Researcher: The target is a HEPN domain-containing protein from Pseudomonadota.

Target sequence: MEKYDSAAIRHFEDAQLLMAAGKIDNAGHLVGFAAECAIKHQILSLKPGQPNPHGHLPEFLIVARKHLGSRANYNGMFNILKADAFSGWHVNRRYYQTGNTTLTELDAWFDVAKRLFATAGLKVRQ

Starting minibinder: GEEELRELEAFRAEIEELRRLLRGEGDYEEVEARLDALFDAKDELFERGFSSPEAEEVDDEIEELLIAAHRKKEAKAEEQQ

Here is the predicted structure of the unmutated complex.
């Protein structure tokens, strides 16, 4: 049974540990899954009768923006997603050569994930 | 129930028509407007408590249409550059 709020927090916290250990590629990949879970959690919070959203970044952002932009309560998250959120992130990066992630990309992805967590009401351990 | 299945058949008919229009050189503004309406209508189904595998399949198909329409719009924009 999917629990997107719990999964989002776990992925984000594990990504922080990987980043601290210098595992840049996997830190970057997990932070993208953390963001994806945060978005899915927000959609279901706004539309509790909906089936679990399917799909992965980047294509899922098309569906997510439609969900979040169609209602008056899309507060905050829609504005983050309509910018170029998670540029360069793709679920297929899990197959890419080691060293494919730059520190600039990683920092940008973490910053967006933090903003998404804030709009979704998700709190990580300090 | 039977009412749910009847309503879902109407969704499938619109999905198939939108697929046909996307395969052609149709009016993408019309496709987008109809797809927006279809997306809103399916949201209302789930608000009313539709939860069958058939309803979830319709949801999946509509979301696939959203992605397909977006990709075709991007491809056409690149062609016209």
């Amino acid at each position: 049974m999917e629990k997107y709020d719990s999964a989002a927090i776990r992925h984000f916290e594990d990504a922080q540990l990987l980043m601290a250990a210098g595992k840049i590629d996997n830190a970057g990949h997990l932070v993208g899954f953390a963001a994806e879970c945060a978005i899915k959690h927000q959609i279901l919070s706004l539309k509790p009768g909906q089936p679990n959203p399917h799909g992965h970044l980047p294509e899922f952002l098309i569906v997510a923006r439609k969900h979040l932009g169609s209602r008056a309560n899309y507060n905050g998250m829609f504005n983050i997603l309509k910018a170029d959120a998670f540029s360069g992130w793709h679920v297929n990066r899990r197959y890419y050569q080691t060293g494919n992630t730059t520190l600039t990309e990683l920092d940008a992805w973490f910053d967006v994930a933090k903003r998404l967590f804030a709009t979704a009401g998700l709190k990580v351990r300090q | 129930g039977e009412e749910e299945l009847r309503e879902l058949e109407a969704f499938r008919a619109e999905i198939e028509e939108l697929r046909r229009l996307l395969r052609g050189e149709g009016d993408y503004e019309e496709v987008e407007a109809r797809l927006d309406a279809l997306f809103d209508a399916k949201d209302e189904l789930f608000e009313r408590g539709f939860s069958s595998p058939e309803a979830e399949e319709v949801d999946d198909e509509i979301e696939e249409l959203l992605i397909a329409a977006h990709r075709k719009k991007e491809a056409k924009a690149e062609e016209q550059q």

Modeller: All structures and binding effects discussed here come from computational prediction, not from laboratory measurement.

Researcher: What happens with D43W/I67H in the binder?

Modeller: Predicted binding is greatly reduced, so the starting sequence stays as the working design. Binder D43, in helix 2, forms a salt bridge with target K47 and a hydrogen bond with Q50. Binder I67, in helix 3, rests against target E59 and V63. Losing the charge pair or the greasy contact could each be costly, but the candidate cannot be placed reliably on the target.

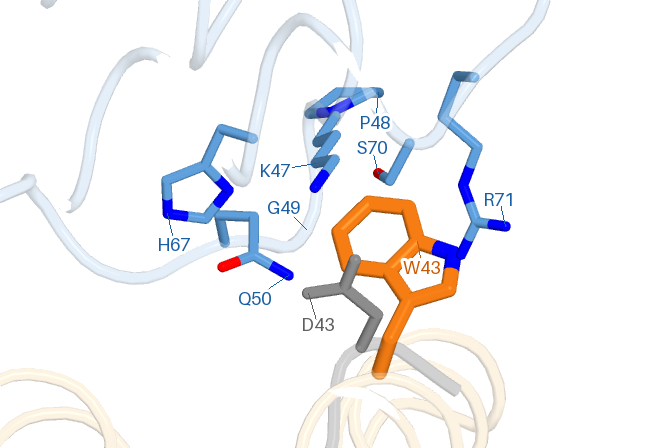
D43W near target K47 and Q50, with the variant laid onto the earlier pose, the old side chain gray, the new one orange and target residues blue. Each close-up shows one of several predicted models, with close polar atoms joined by dashes; the discussion ignores those that don't recur across predictions.

Researcher: And D59F/R71K, both in helix 3?

Modeller: This pair is predicted to improve binding and enters the working design. Binder D59 touches only target P51, whereas F59 reaches Q50, P51, P53 and H67. An aromatic ring plausibly suits this proline-rich loop better than a carboxylate. Binder K71 keeps the salt bridge that arginine makes with target E59 and also lies against that residue. Either edit may contribute.

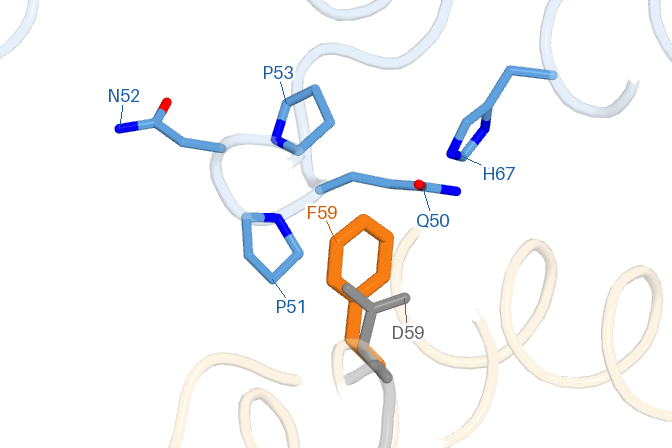
D59F beside target Q50, P51, P53 and H67.

Researcher: What does D60Y/L66I do on top of that?

Modeller: It is computed to be favorable, and both edits are carried forward. Binder D60 only grazes target H54. Y60 lies against P51 and H54 and hydrogen-bonds to H54 and the backbone of N52, as suits a ring with a polar tip. Binder I66 meets target K66 just as leucine does. Nearby, binder I67 gains target I62, while F59 loses P53. Tyrosine is the likelier contributor, though it is not isolated.

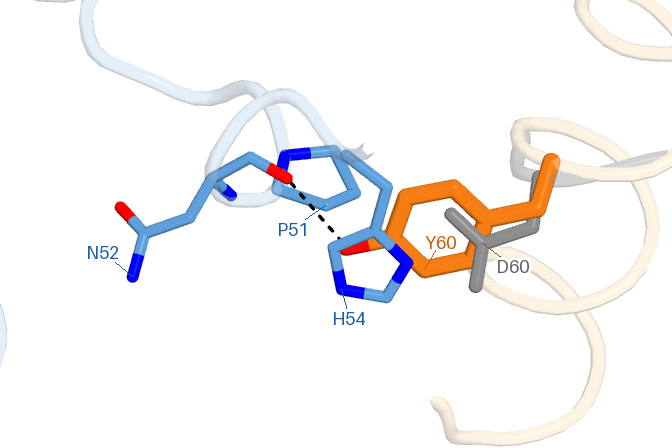
D60Y with target P51, N52 and H54.

Researcher: How about F39W/E56T?

Modeller: Predicted binding is essentially unchanged, so neither is adopted. In helix 2, binder W39 covers target K66 and H67 as phenylalanine does. In helix 3, binder T56 preserves the glutamate's contact with target P51. The bigger ring finds no new partner, and the charge at 56 seems dispensable.

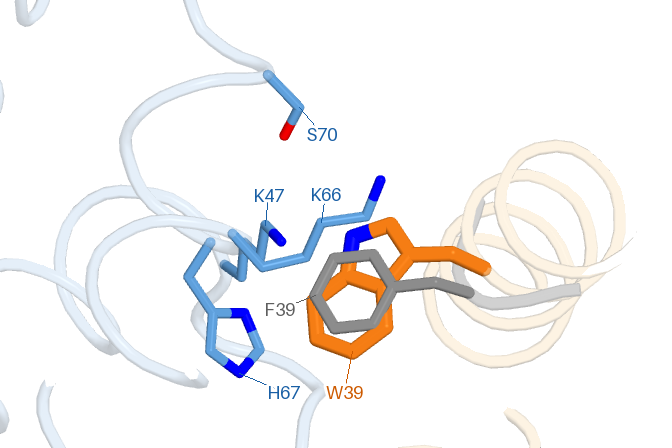
F39W next to target K66 and H67.

Researcher: What about F39V/Y60Q?

Modeller: That is predicted to impair binding, and the working design stands. Binder V39 scarcely reaches target K66 and loses H67. Binder Q60 keeps none of the tyrosine's steady contacts with the target loop. New polar links, from binder E32 to target K66 and binder K42 to target Q50, apparently fail to make up for the missing rings.

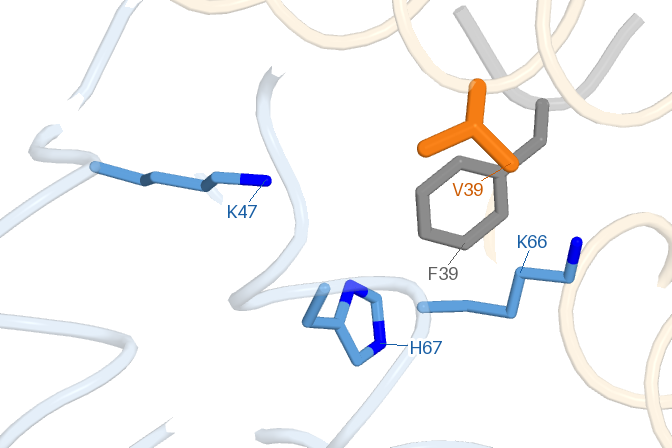
F39V near target K66 and H67.

Researcher: What comes of E17A/E32D?

Modeller: The computed effect is neutral, and the edits are left out. Binder positions 17, in helix 1, and 32, in helix 2, have no lasting target contact before or after. Binder K42 comes near the like-charged target K47, evidently at little cost.

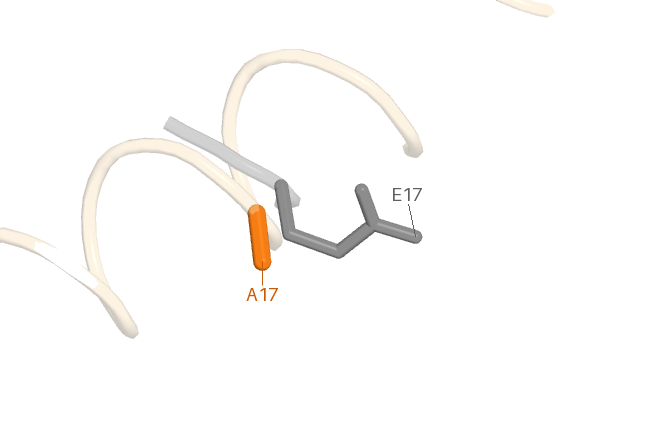
E17A, with no target residue close enough to draw.

Researcher: And F39H/D43N, both in helix 2?

Modeller: They are computed to be strongly unfavorable and are dropped. No dependable bound arrangement emerges, so I can only reason from the old contacts. Histidine puts a smaller, more polar ring where binder F39 meets target K66 and H67. Asparagine retains the shape of binder D43 but lacks the charge that pairs with target K47.

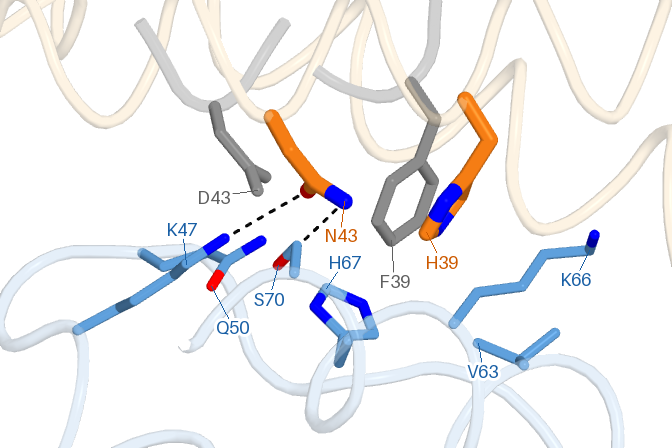
F39H/D43N with target K47, Q50, K66 and H67.

Researcher: F59D/I66L restores the starting residues at those positions. How does it fare?

Modeller: Predicted binding is reduced, so binder F59 and I66 stay. L66 still touches target K66, but D59 keeps only target P51 and gives up Q50. Binder Y60, although unedited, loses its contact with target P51 and its hydrogen bonds. This suggests that the ring at 59 helps seat its neighbour against the loop.

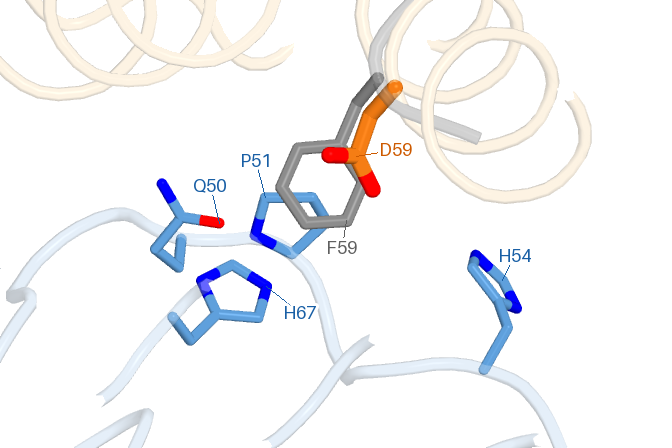
F59D beside target Q50 and P51.

Researcher: What is the prediction for D43H/Y60L?

Modeller: Predicted binding is sharply reduced, and the candidate is set aside. Its position on the target is too uncertain to read new contacts. Histidine lacks the negative charge binder D43 offers target K47, and leucine has no hydroxyl to reproduce the hydrogen bonds of binder Y60 with target N52 and H54. Both losses may matter.

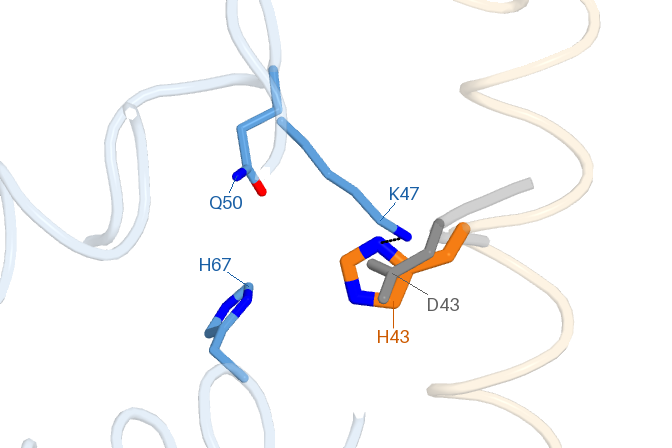
D43H near target K47 and Q50.

Researcher: And Y60E/H70F?

Modeller: This candidate is predicted to impair binding severely, so the working design holds. Binder E60 still touches target P51 and H54, but without the tyrosine's hydrogen bonds. In helix 3, binder F70 keeps the histidine's contact with target I62 and adds E59. Meanwhile binder D43 loses its hydrogen bond to target Q50, and binder F46 trades target P51 for K47. The fit around the loop appears disturbed, though either edit could be responsible.

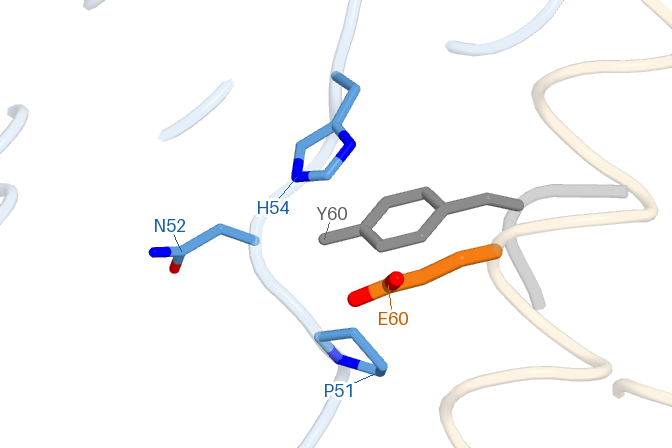
Y60E with target P51, N52 and H54.

Researcher: What does E44D/F59H give?

Modeller: Predicted binding stays about level, and neither edit is taken up. Binder position 44, in helix 2, makes no steady target contact with either acid. Binder H59 lies against target Q50 and P51 just as phenylalanine does. Set beside the aspartate result, this suggests that a flat ring matters more here than strong hydrophobicity.

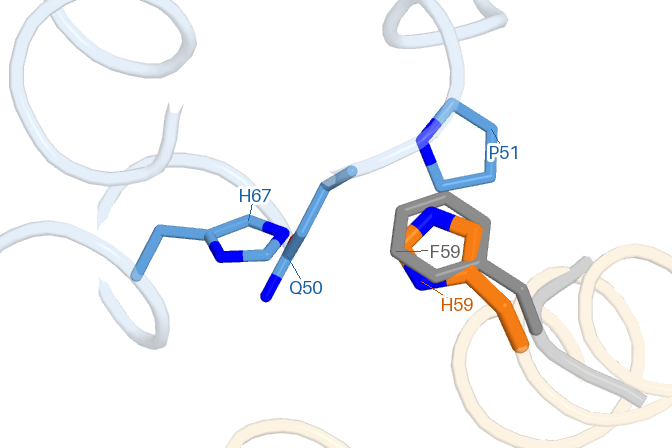
F59H beside target Q50 and P51.

Researcher: How does E63L/I66Y do?

Modeller: It is computed to be highly unfavorable and is not kept. In the working design, binder E63, in helix 3, touches target V63 and hydrogen-bonds to H67, while binder I66 meets target K66. The candidate is modelled in a different orientation, with L63 against target L18, N26 and L30, and Y66 against L18 and K23. Losing a polar contact while adding greasy surface may leave the original site less well matched.

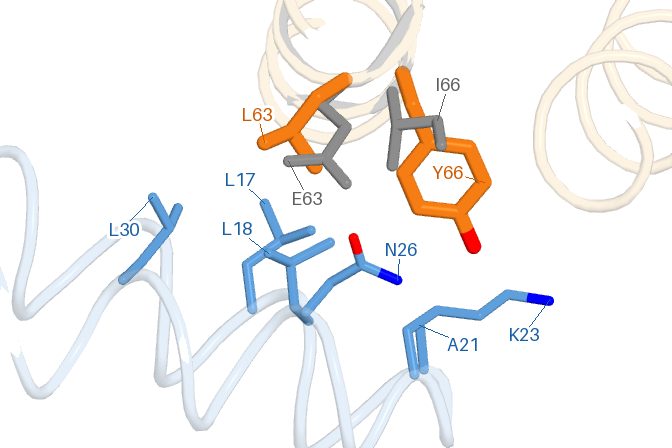
E63L/I66Y near target L18, K23, N26 and L30, with the old binder laid onto the new pose.

Researcher: D43E/E56D preserves both charges. What is the effect?

Modeller: Predicted binding is reduced by a wide margin, so both edits are discarded. Binder E43 retains the salt bridge with target K47 but loses the snug contact with it and the hydrogen bond to Q50. Binder D56 still touches target P51, yet binder F46 and Y60 lose that proline, and F59 loses Q50. The longer acid at 43 may misalign the loop contacts, although shortening 56 could contribute.

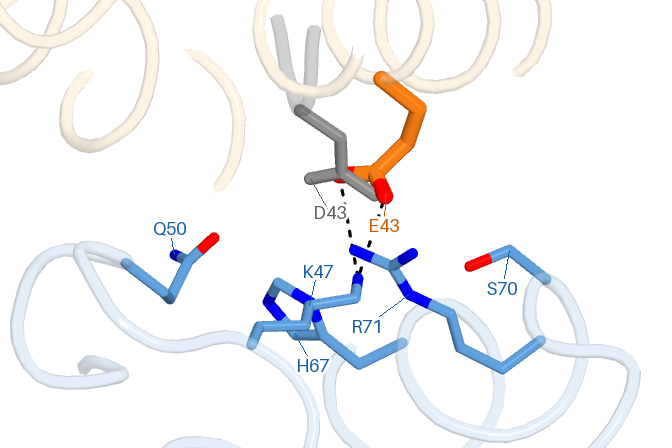
D43E with target K47 and Q50.

Researcher: What about Y60L/K71W?

Modeller: The pair is computed to be very unfavorable, leaving the working design as it is. Binder L60 touches only target H54, without the tyrosine's hydrogen bonds or its contact with P51. Binder W71 meets target I62 but gives up the salt bridge to target E59. Binder F59 also loses target Q50. Hydrophobic contact seems a poor substitute for these polar partnerships.

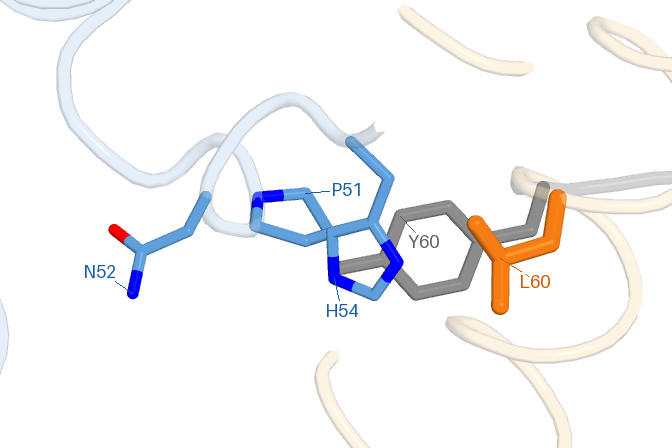
Y60L near target P51, N52 and H54.

Researcher: And E56F/E63L?

Modeller: They are predicted to impair binding greatly and are not adopted. No trustworthy complex results. Phenylalanine adds bulk where binder E56 meets target P51, and leucine cannot make the hydrogen bond from binder E63 to target H67. Both candidates containing E63L lose the original arrangement, which points toward that edit without isolating it.

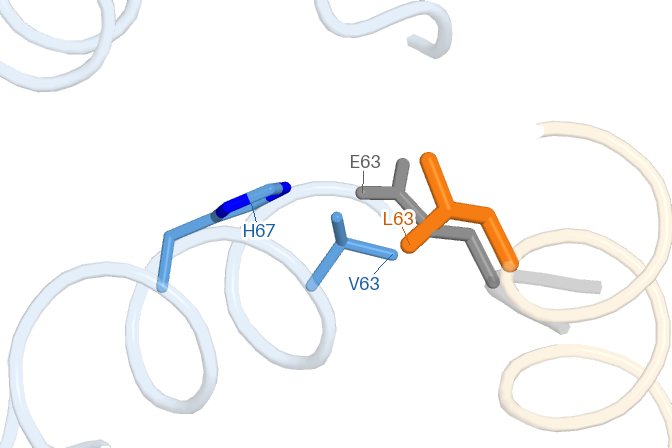
E63L near target V63 and H67.

Researcher: What happens with D36Q/F50Y?

Modeller: Predicted binding shows no real change, so the working design is retained. In helix 2, binder Q36 replaces a salt bridge to target K66 with a hydrogen bond, suggesting that a neutral polar partner suffices. Binder F50, in a loop, only brushes target G49, and Y50 has no steady contact. Binder I67 loses target I62 without evident cost.

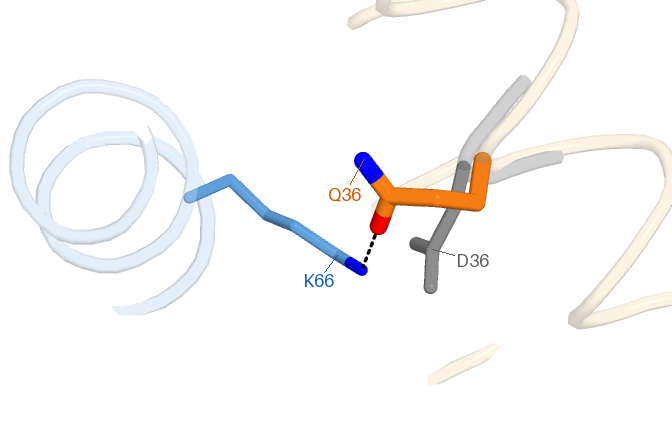
D36Q beside target K66.

Researcher: Which design comes out best overall?

Modeller: The one carrying D59F/D60Y/L66I/R71K. Its predicted binding is improved over the start, and its interface is modelled with confidence.

Final sequence: GEEELRELEAFRAEIEELRRLLRGEGDYEEVEARLDALFDAKDELFERGFSSPEAEEVFYEIEELIIAAHKKKEAKAEEQQ

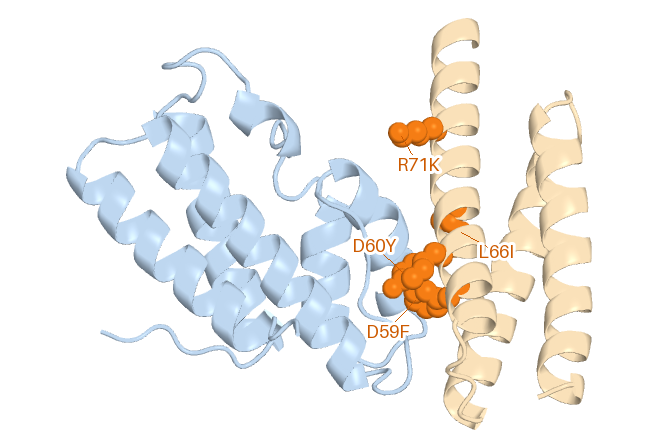
The final complex, with the target pale blue, the binder pale orange and side chains that differ from the start shown as orange spheres.

Researcher: So what does this target want from a binder?

Modeller: The predictions favor rings against the target loop around Q50 and P51: binder F46, phenylalanine or histidine at 59, and tyrosine at 60, which also hydrogen-bonds to target N52 and H54. Along the target helix, they favor a large aromatic at binder 39 against K66 and H67, with binder I66, I67 and H70 covering target K66, V63 and I62.

They also favor well-placed polar partners: binder D43 for target K47 and Q50, binder E63 for target H67, and a positive charge at binder 71 for target E59. Binder 36 tolerates glutamine, and 56 threonine.

The changes to avoid are replacing binder D43, even with glutamate, replacing Y60, shrinking F39, returning 59 to aspartate, and making 63 or 71 hydrophobic. Since every edit comes paired with another, these predicted preferences are inferences, firmest at binder 43 and 60, where several different replacements point the same way.